# An antibody Fv against an AlpA family phage regulatory protein

The most distinctive residue of this site is a lysine that follows a glycine and a proline in the turn between two short strands. That turn sits between the heavy chain (HC) and light chain (LC) of the starting antibody. The target is an AlpA family phage regulatory protein from Burkholderiales, possibly a single domain of it.

Target: MSEPVIPSGAQCLPPAKARAKFGKGNTWLWDKVKNDPDFPKPVYLGPKSPVFIEQHLDAYIAKCALRSAEAV

Starting Fv: VH: EVKLVESGGGLVKPGGSLKLSCTASGIIHEYGVESWVRQIPEKRLEWVASILYNGKKSYPDSVKGRFTISRDNVRNILYLQMSSLRSEDTALYYCARSDGDDYWGQGTLVTVSS VL: DIVMTQAAFSNPVTLGTSASISCRSTKSLVNSNGVTYLYWYLQKPGQSPQLLIYQGSNRASGVPDRFSSSGSGTDFTLRISRVEAEDVGVYYCAQDKNFTETFGGGTKLEIK

The predicted pose of the binder on its target:
Amino acid sequence: MSEPVIPSGAQCLPPAKARAKFGKGNTWLWDKVKNDPDFPKPVYLGPKSPVFIEQHLDAYIAKCALRSAEAV
Amino acid sequence: EVKLVESGGGLVKPGGSLKLSCTASGIIHEYGVESWVRQIPEKRLEWVASILYNGKKSYPDSVKGRFTISRDNVRNILYLQMSSLRSEDTALYYCARSDGDDYWGQGTLVTVSS
Amino acid sequence: DIVMTQAAFSNPVTLGTSASISCRSTKSLVNSNGVTYLYWYLQKPGQSPQLLIYQGSNRASGVPDRFSSSGSGTDFTLRISRVEAEDVGVYYCAQDKNFTETFGGGTKLEIK
């Protein structure tokens, strides 16, 4: 009886909307999922229903912005 | 681009077994969903199996216990092992991959007949 | 299982006009986070199915914006504006709620 844990108030984005936050294509998105340990993994709500939790994507963006500021 | 090709279909008697294969070429994103969908000629589509990147498998009740989806990650081959076949399993079997884009093979025909 | 129901035929349409295809489910296809488990496929004569719309109203890659899906809950409509000859085929709705997938019986679109 285990269901995916989705934070209260979370917005679930299909892959198209998730990658649109970055202005990137499908290949970029899935390469990030595979190769970047900081990038959120998808949650499956059905066998053909991967989604990304928007709050997790926003946290990733914030982490990237902090790294850029620290490098200056 | 991804190209999917099914093989292994044929004529089999009720109660028999058959193993279908689906080979993939092109760029394969490992976090997609791979599935088998069958179509009774000129009739509806019926999903029969899915496998996620983490190995989770799903089946409808109509085939559960008789069909097993699996994959060879090294060779990029998707399989459907079918056993205890019935005449109702006669169909064109497609493999499909979904990762935001949708890819289907051309199908392989399975005929279950006395 | 959730049953998806479509009429087997649409009224034949004139090229360049709009067509609508309806689909109804026996249970709601929306979850509490607003995700809709609805999909539309086109199967052109002699071809494999191709995805048009996923997760409610999102167009698949390469699908023109003259295809759109509307509705909520249990009643859904695929709308095709400016119908072209290449749009001939059978349109299926599908759902994948509760980790099972079911397809409607398909609606054949014909050009008059």

Numbering is sequential along each chain, and residues without an HC or LC label belong to the target. The lysine is K48, which starts out in a salt bridge with LC E101. The LC also covers neighbouring L45 and S49, while the HC lies against Y44 and the helix bearing N26 and W30.

Every structure here, and every gain, loss or tie, is a computed estimate and not a measurement. Each mutant is built on the running best and compared with it.

## 1. LC N58G

LC N58G is predicted to be harmless. The CDR-L2 asparagine only grazes P14 and K17, and glycine makes no stable contact, so there is apparently little to lose. A hydrogen bond appears between LC Y41 and K48 without improving the result. The starting design remains the running best.

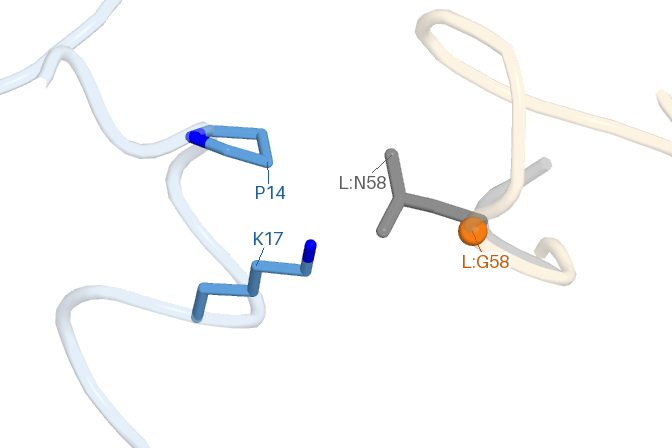
LC N58G near P14 and K17, with the old side chain in gray, the new in orange and target residues in blue. Throughout, dashed lines are the polar contacts of just the one model drawn; the description keeps to bonds found in a majority of the models.

## 2. HC S50Q + LC Y39N

HC S50Q + LC Y39N performs about as well in silico as the running best and is not kept. Either residue at HC 50 merely brushes P47. In CDR-L1, LC Y39 hydrogen-bonds to S49 and the K48 backbone, whereas the shorter asparagine just rests against K48.

The pose shifts, and K48 gains partners, including a salt bridge with HC D102. Meanwhile HC L52 leaves Y44 and HC D99 loses its backbone hydrogen bond to W30. The gains and losses may simply cancel.

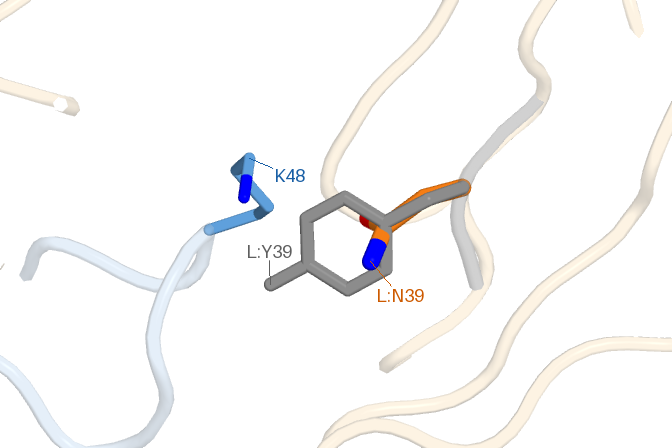
LC Y39N beside K48, with the old binder superposed on the new pose.

## 3. HC V33A + LC N33R

HC V33A + LC N33R is superior by the score and becomes the running best. In CDR-H1, alanine keeps the valine's contact with Y44 but gives up P47. In CDR-L1, the asparagine lay against C12, while arginine reaches into the target's N-terminal loop, packing on I6 and hydrogen-bonding to the backbone of P7 and A10.

A long side chain tipped with hydrogen-bond donors suits a loop with exposed carbonyls. That makes arginine the likelier source of the gain, although the substitutions are not tested separately.

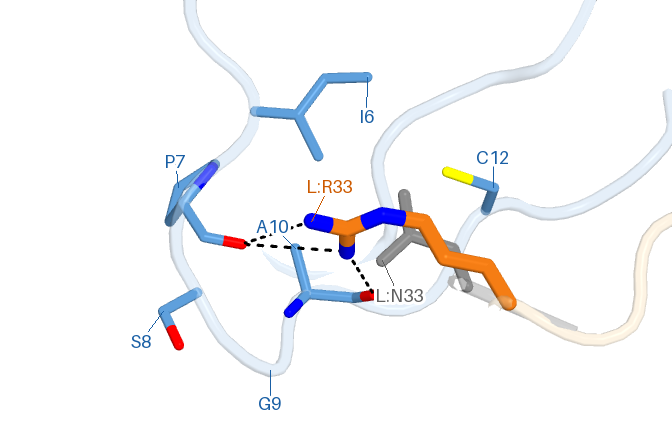
LC N33R with the target loop from I6 to A10, and C12.

## 4. LC Q55I + LC E101A

Predicted binding is much weaker with LC Q55I + LC E101A, which is discarded. LC Q55, in CDR-L2, packs against P14 and hydrogen-bonds to the P50 backbone, and LC E101, in CDR-L3, pairs with the charge of K48. Neither hydrophobic replacement can supply those polar interactions. The mutant cannot be placed on the target with confidence, so its contacts are unknown and the loss cannot be assigned to either substitution.

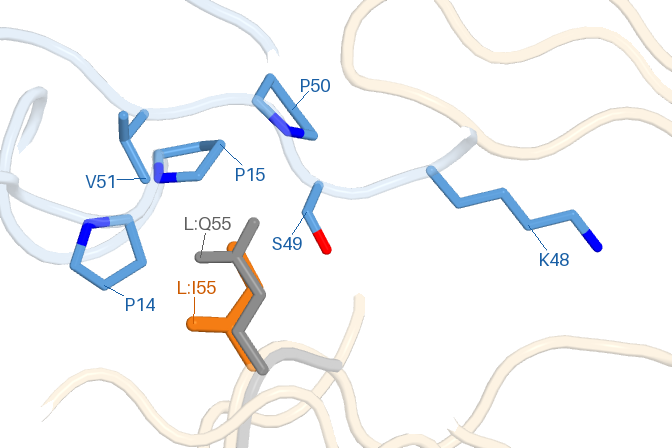
LC Q55I among P14, P15 and K48 to V51, with the mutant superposed on the earlier design's pose.

## 5. LC D96S

LC D96S underperforms in silico, so the aspartate stays. This CDR-L3 residue lies against G46 and P47 and hydrogen-bonds to the backbone of K48 and S49, as well as to the S49 side chain. Serine keeps only the last of these. A carboxylate is well suited to collecting the backbone NH groups of a tight turn, and a lone hydroxyl probably cannot replace it.

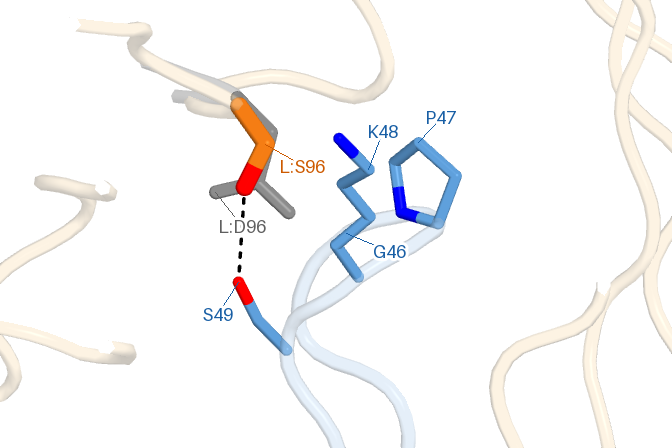
LC D96S at the turn formed by G46, P47, K48 and S49.

## 6. LC D96E

LC D96E is predicted to be harmful and is dropped. Glutamate touches P47 and hydrogen-bonds to S49, but the bonds to the turn's backbone disappear. LC Y39 also loses its hold on K48, and LC V35 comes off V51. Since the charge is unchanged, the likely problem is reach: one extra methylene puts the carboxylate out of register with the turn.

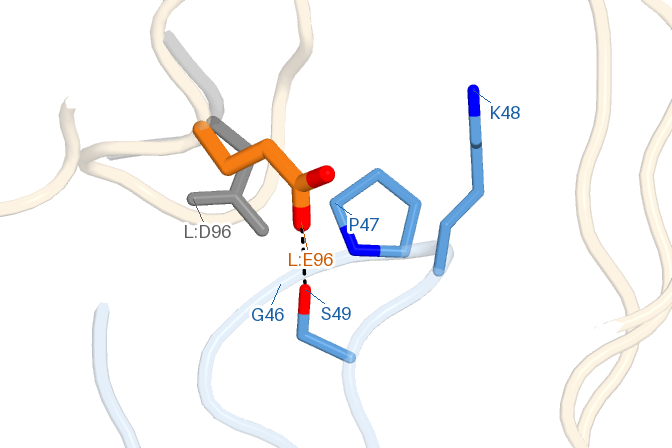
LC D96E beside G46 to S49, with the old binder superposed on the new pose.

## 7. HC I28M

HC I28M leaves predicted binding essentially unchanged, and the running best stands. Isoleucine and methionine alike make only glancing contact with K34 from CDR-H1. Exchanging one hydrophobic side chain for another seems to matter little this far out on the rim.

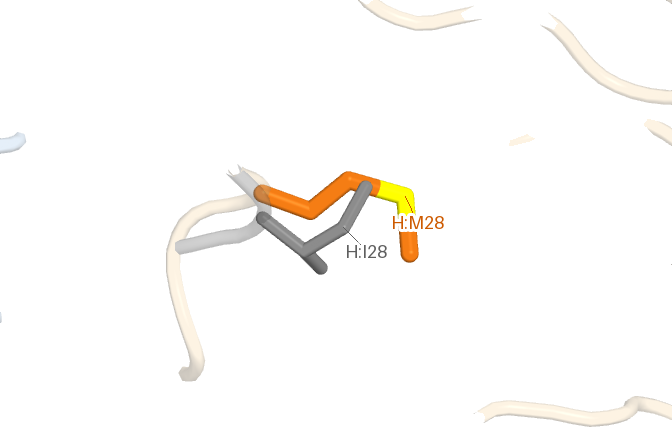
HC I28M, with no target residue close enough to be drawn.

## 8. HC Y53L + LC Y54L

HC Y53L + LC Y54L is inferior by the score and is not retained. In the running best, HC Y53 of CDR-H2 packs on Y44 and hydrogen-bonds to the P42 backbone. Leucine instead touches W30 and makes a main-chain hydrogen bond to Y44.

The framework residue LC Y54 rests on P15 and hydrogen-bonds to the A16 backbone, while leucine there has no lasting contact. Nearby, LC Q55 and LC N58 lose their packing on P14 and A16, respectively. Each tyrosine offers a ring with a hydroxyl at its tip, and losing either could account for the result.

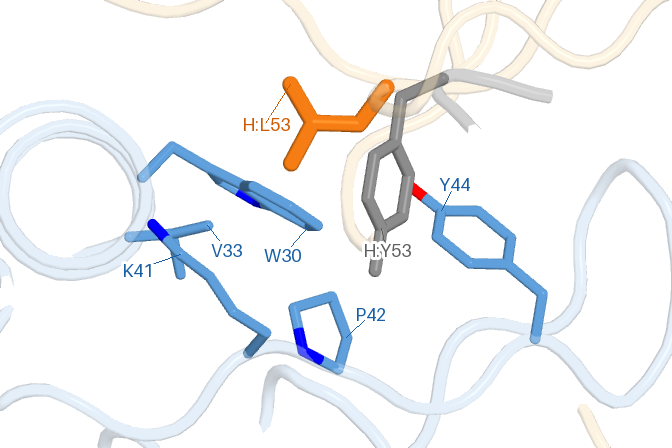
HC Y53L with W30, V33, K41, P42 and Y44.

## 9. LC Y37F

LC Y37F outperforms the running best in silico and takes its place. The CDR-L1 tyrosine packs on L45 without hydrogen-bonding to the target. Phenylalanine keeps L45 and also lies against S49. Removing a hydroxyl with no target partner plausibly lowers the cost of burying the ring. A hydrogen bond also appears between HC H29 and D31, though its link to this substitution is unclear.

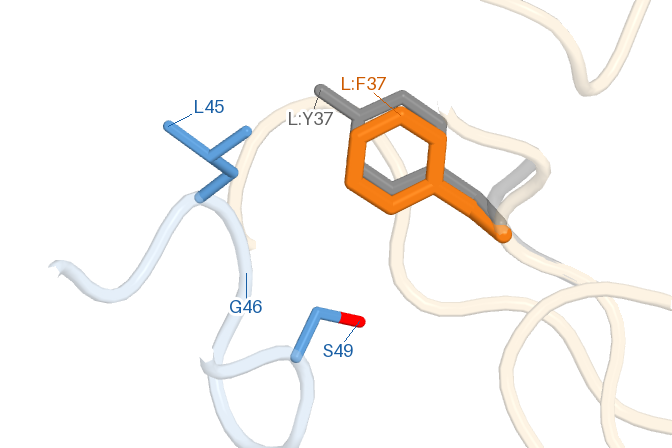
LC Y37F against L45, G46 and S49.

## 10. LC Y39W + LC Q55H

LC Y39W + LC Q55H is far inferior by the score and is set aside. Tryptophan leans on K48 but lacks the tyrosine's hydrogen bonds to the turn. Histidine contacts and hydrogen-bonds to S49, abandoning the glutamine's hold on P14 and the P50 backbone. HC contacts rearrange too, with the hydrogen bonds to D31 and P42 among the losses.

Mutant 2 tolerates losing the LC Y39 hydrogen bonds, so tryptophan's bulk or the loss of LC Q55 is the more plausible cause. Both mutants lacking that glutamine fare very poorly, though each carries a second substitution.

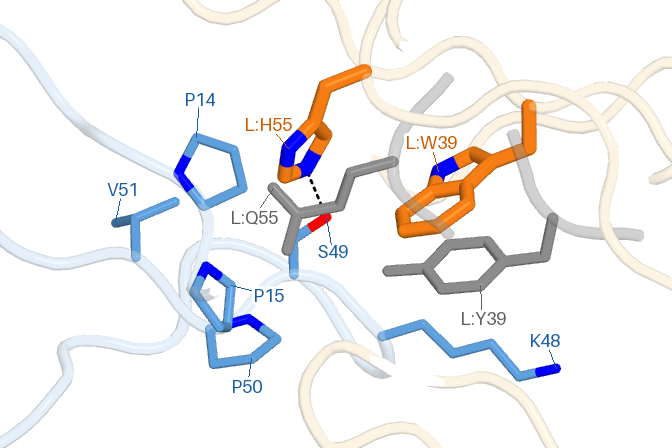
LC Y39W + LC Q55H around P14, P15 and K48 to V51.

## 11. LC V35T + LC Y39Q

Predicted binding is stronger with LC V35T + LC Y39Q, the new running best. In CDR-L1, threonine keeps the valine's contact with L45 but not V51. Glutamine only skims K48 and S49, where the tyrosine made hydrogen bonds.

These local contacts do not explain the gain, but the neighbours offer a clue. LC Q55 now packs on S49, LC D96 on K48 and LC E101 on P47. A slimmer residue at LC 39 may let the turn settle against them, though the asparagine-bearing mutant 2 shows no net benefit and the threonine may contribute. The hydrogen bond from HC H29 to D31 is lost, suggesting that it is dispensable.

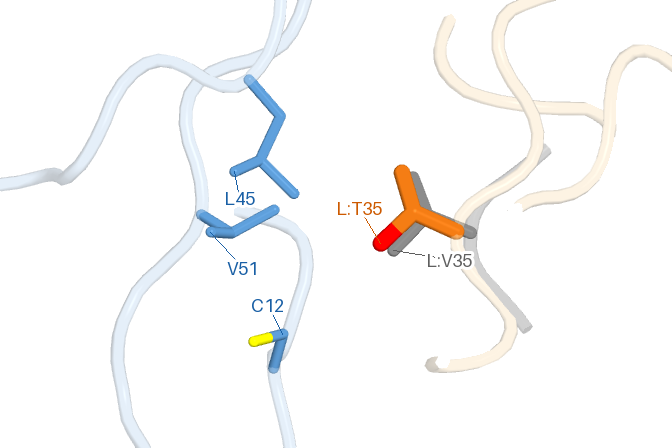
LC V35T near C12, L45 and V51.

## 12. HC D99I + LC F37S

HC D99I + LC F37S underperforms in silico and is not carried forward. HC D99, in CDR-H3, hydrogen-bonds to W30 through its main chain, whereas isoleucine hardly reaches that residue. Serine at LC 37 loses L45 and retains only a faint contact with S49. LC T35 comes off L45 as well. Uncovering this leucine is probably costly, but the HC substitution may share the blame.

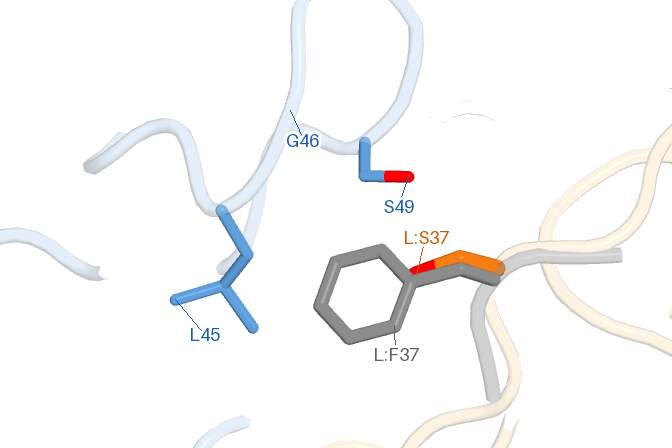
LC F37S with L45, G46 and S49.

## 13. LC F37I

LC F37I is predicted to be harmful, and phenylalanine is retained. Isoleucine still packs on L45 but misses S49, and LC E101 loses its contact with P47. Hydrophobicity alone therefore seems insufficient. A flat ring can span both sides of the turn in a way that a shorter, branched side chain apparently cannot.

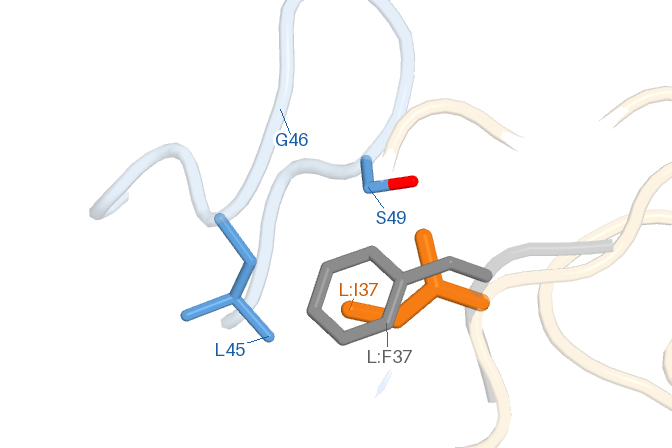
LC F37I beside L45, G46 and S49.

## 14. LC S61R

With LC S61R, predicted binding is weaker, and the running best is unchanged. The serine, at the end of CDR-L2, sits just within reach of N26. Arginine makes a new hydrogen bond to T27, but LC R33 loses its bond to the P7 backbone. An exposed hydrogen bond from a flexible side chain may be worth too little to cover that loss.

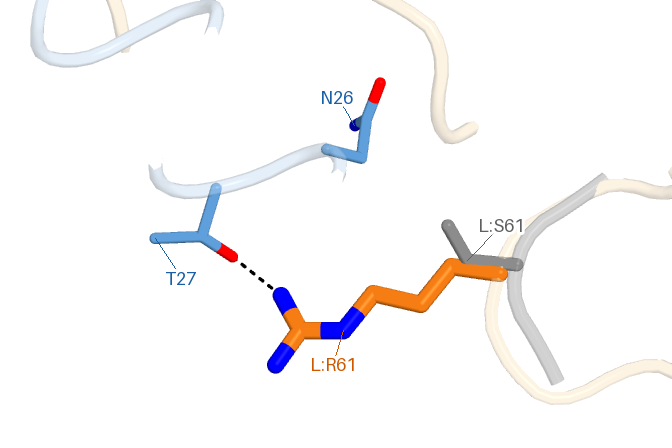
LC S61R near N26 and T27.

## 15. HC N54F + HC D101F

HC N54F + HC D101F is inferior by the score and is dropped. HC N54, in CDR-H2, has no persistent target contact, while phenylalanine picks up M1, E3 and P4. In CDR-H3, the other new ring packs on T27 and W30 at the expense of the aspartate's hydrogen bond to N26. The target's extreme N-terminus is probably mobile, so packing there may yield little, and the lost polar contact may matter more.

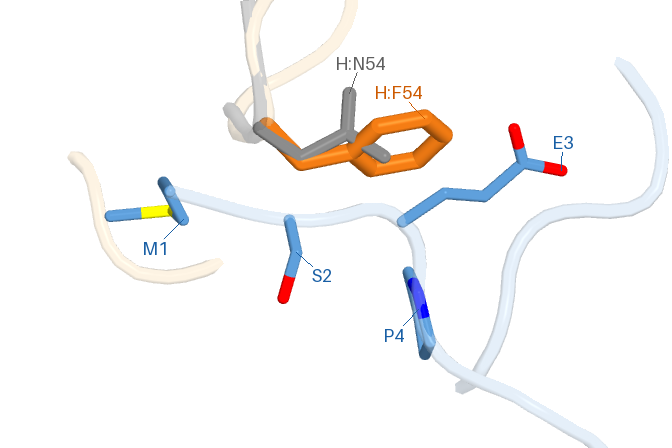
HC N54F beside M1, S2, E3 and P4, with the old binder superposed on the new pose.

## 16. HC S35T + LC Y54W

HC S35T + LC Y54W underperforms in silico and is not kept. The CDR-H1 substitution swaps a marginal contact with K48 for one with P47. Tryptophan at LC 54 covers P15 and P50 but loses the hydrogen bond to the A16 backbone, and LC N58 lifts off P14 and A16. A new salt bridge from HC D102 to K48 does not compensate. Together with mutant 8, this suggests that tyrosine fits best at LC 54, although neither mutant isolates it.

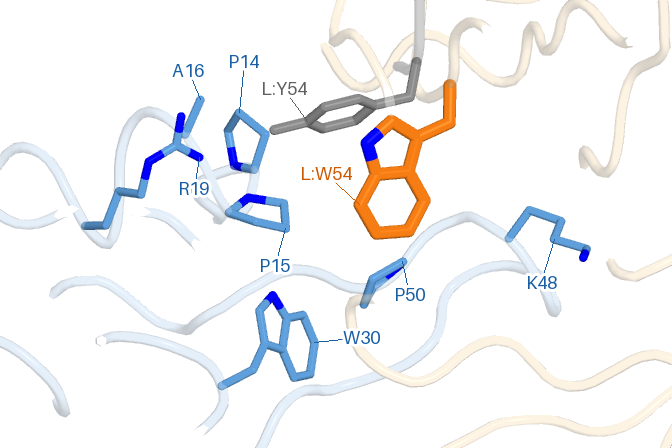
LC Y54W among P14, P15, A16, R19 and P50.

## 17. HC Y53F + LC D96N

HC Y53F + LC D96N is predicted to be very harmful and is discarded. Phenylalanine stays on Y44 but has no hydroxyl for the P42 backbone. Asparagine preserves the hydrogen bonds to K48 and S49, yet loses the packing on G46 and P47.

The contact changes look modest for so large a drop. A neutral amide probably holds backbone NH groups less firmly than a carboxylate, especially beside a lysine, but the two substitutions cannot be separated. Unlike the hydroxyl removed at LC 37, the one at HC 53 has a target partner.

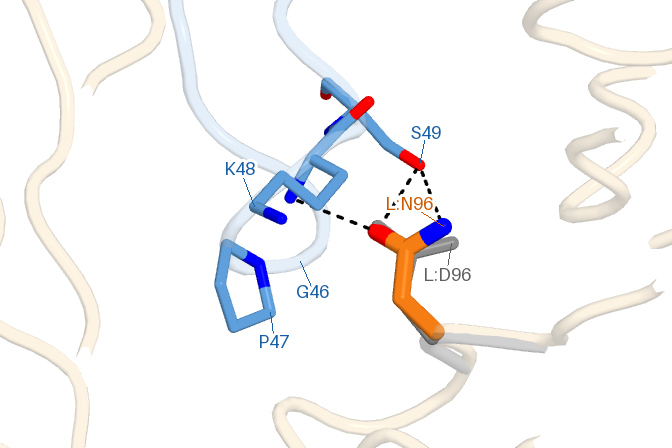
LC D96N at G46, P47, K48 and S49.

## The final design

The overall best is mutant 11, which carries HC V33A + LC N33R + LC V35T + LC Y37F + LC Y39Q. It is far superior to the starting Fv by the score, and its interface is modelled with moderate confidence.

Final Fv: VH: EVKLVESGGGLVKPGGSLKLSCTASGIIHEYGAESWVRQIPEKRLEWVASILYNGKKSYPDSVKGRFTISRDNVRNILYLQMSSLRSEDTALYYCARSDGDDYWGQGTLVTVSS VL: DIVMTQAAFSNPVTLGTSASISCRSTKSLVNSRGTTFLQWYLQKPGQSPQLLIYQGSNRASGVPDRFSSSGSGTDFTLRISRVEAEDVGVYYCAQDKNFTETFGGGTKLEIK

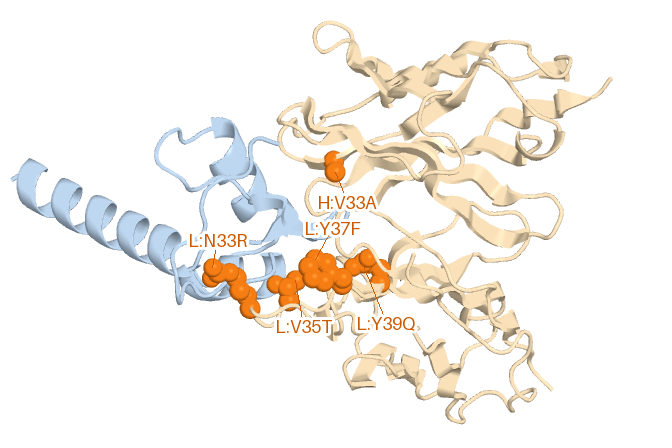
The final complex, with the target in pale blue, the binder in pale orange and the side chains that differ from the start as orange spheres.

## What this target wants

The predictions favor a close fit around the G46 to S49 turn. The clearest preferences, from single substitutions, are aspartate at LC 96 to grip its backbone and phenylalanine at LC 37 to cover L45 and S49. LC F99 lies along Y44 to P47 and LC E101 pairs with K48, though neither is tested alone.

Paired substitutions give less certain support to polar groups that reach the target's backbone: arginine at LC 33 for P7 and A10, glutamine at LC 55 for P50, and tyrosines at LC 54 for A16 and HC 53 for P42. They also favor keeping the CDR-H3 aspartates by N26 and W30. Alanine at HC 33, threonine at LC 35 and glutamine at LC 39 are all accommodated, and the tested changes at HC 28 and LC 58 make little difference.

The predictions argue against altering the length or charge of LC D96, removing the ring at LC 37, crowding the turn with bulk, or trading established hydrogen bonds for extra contact at the rim.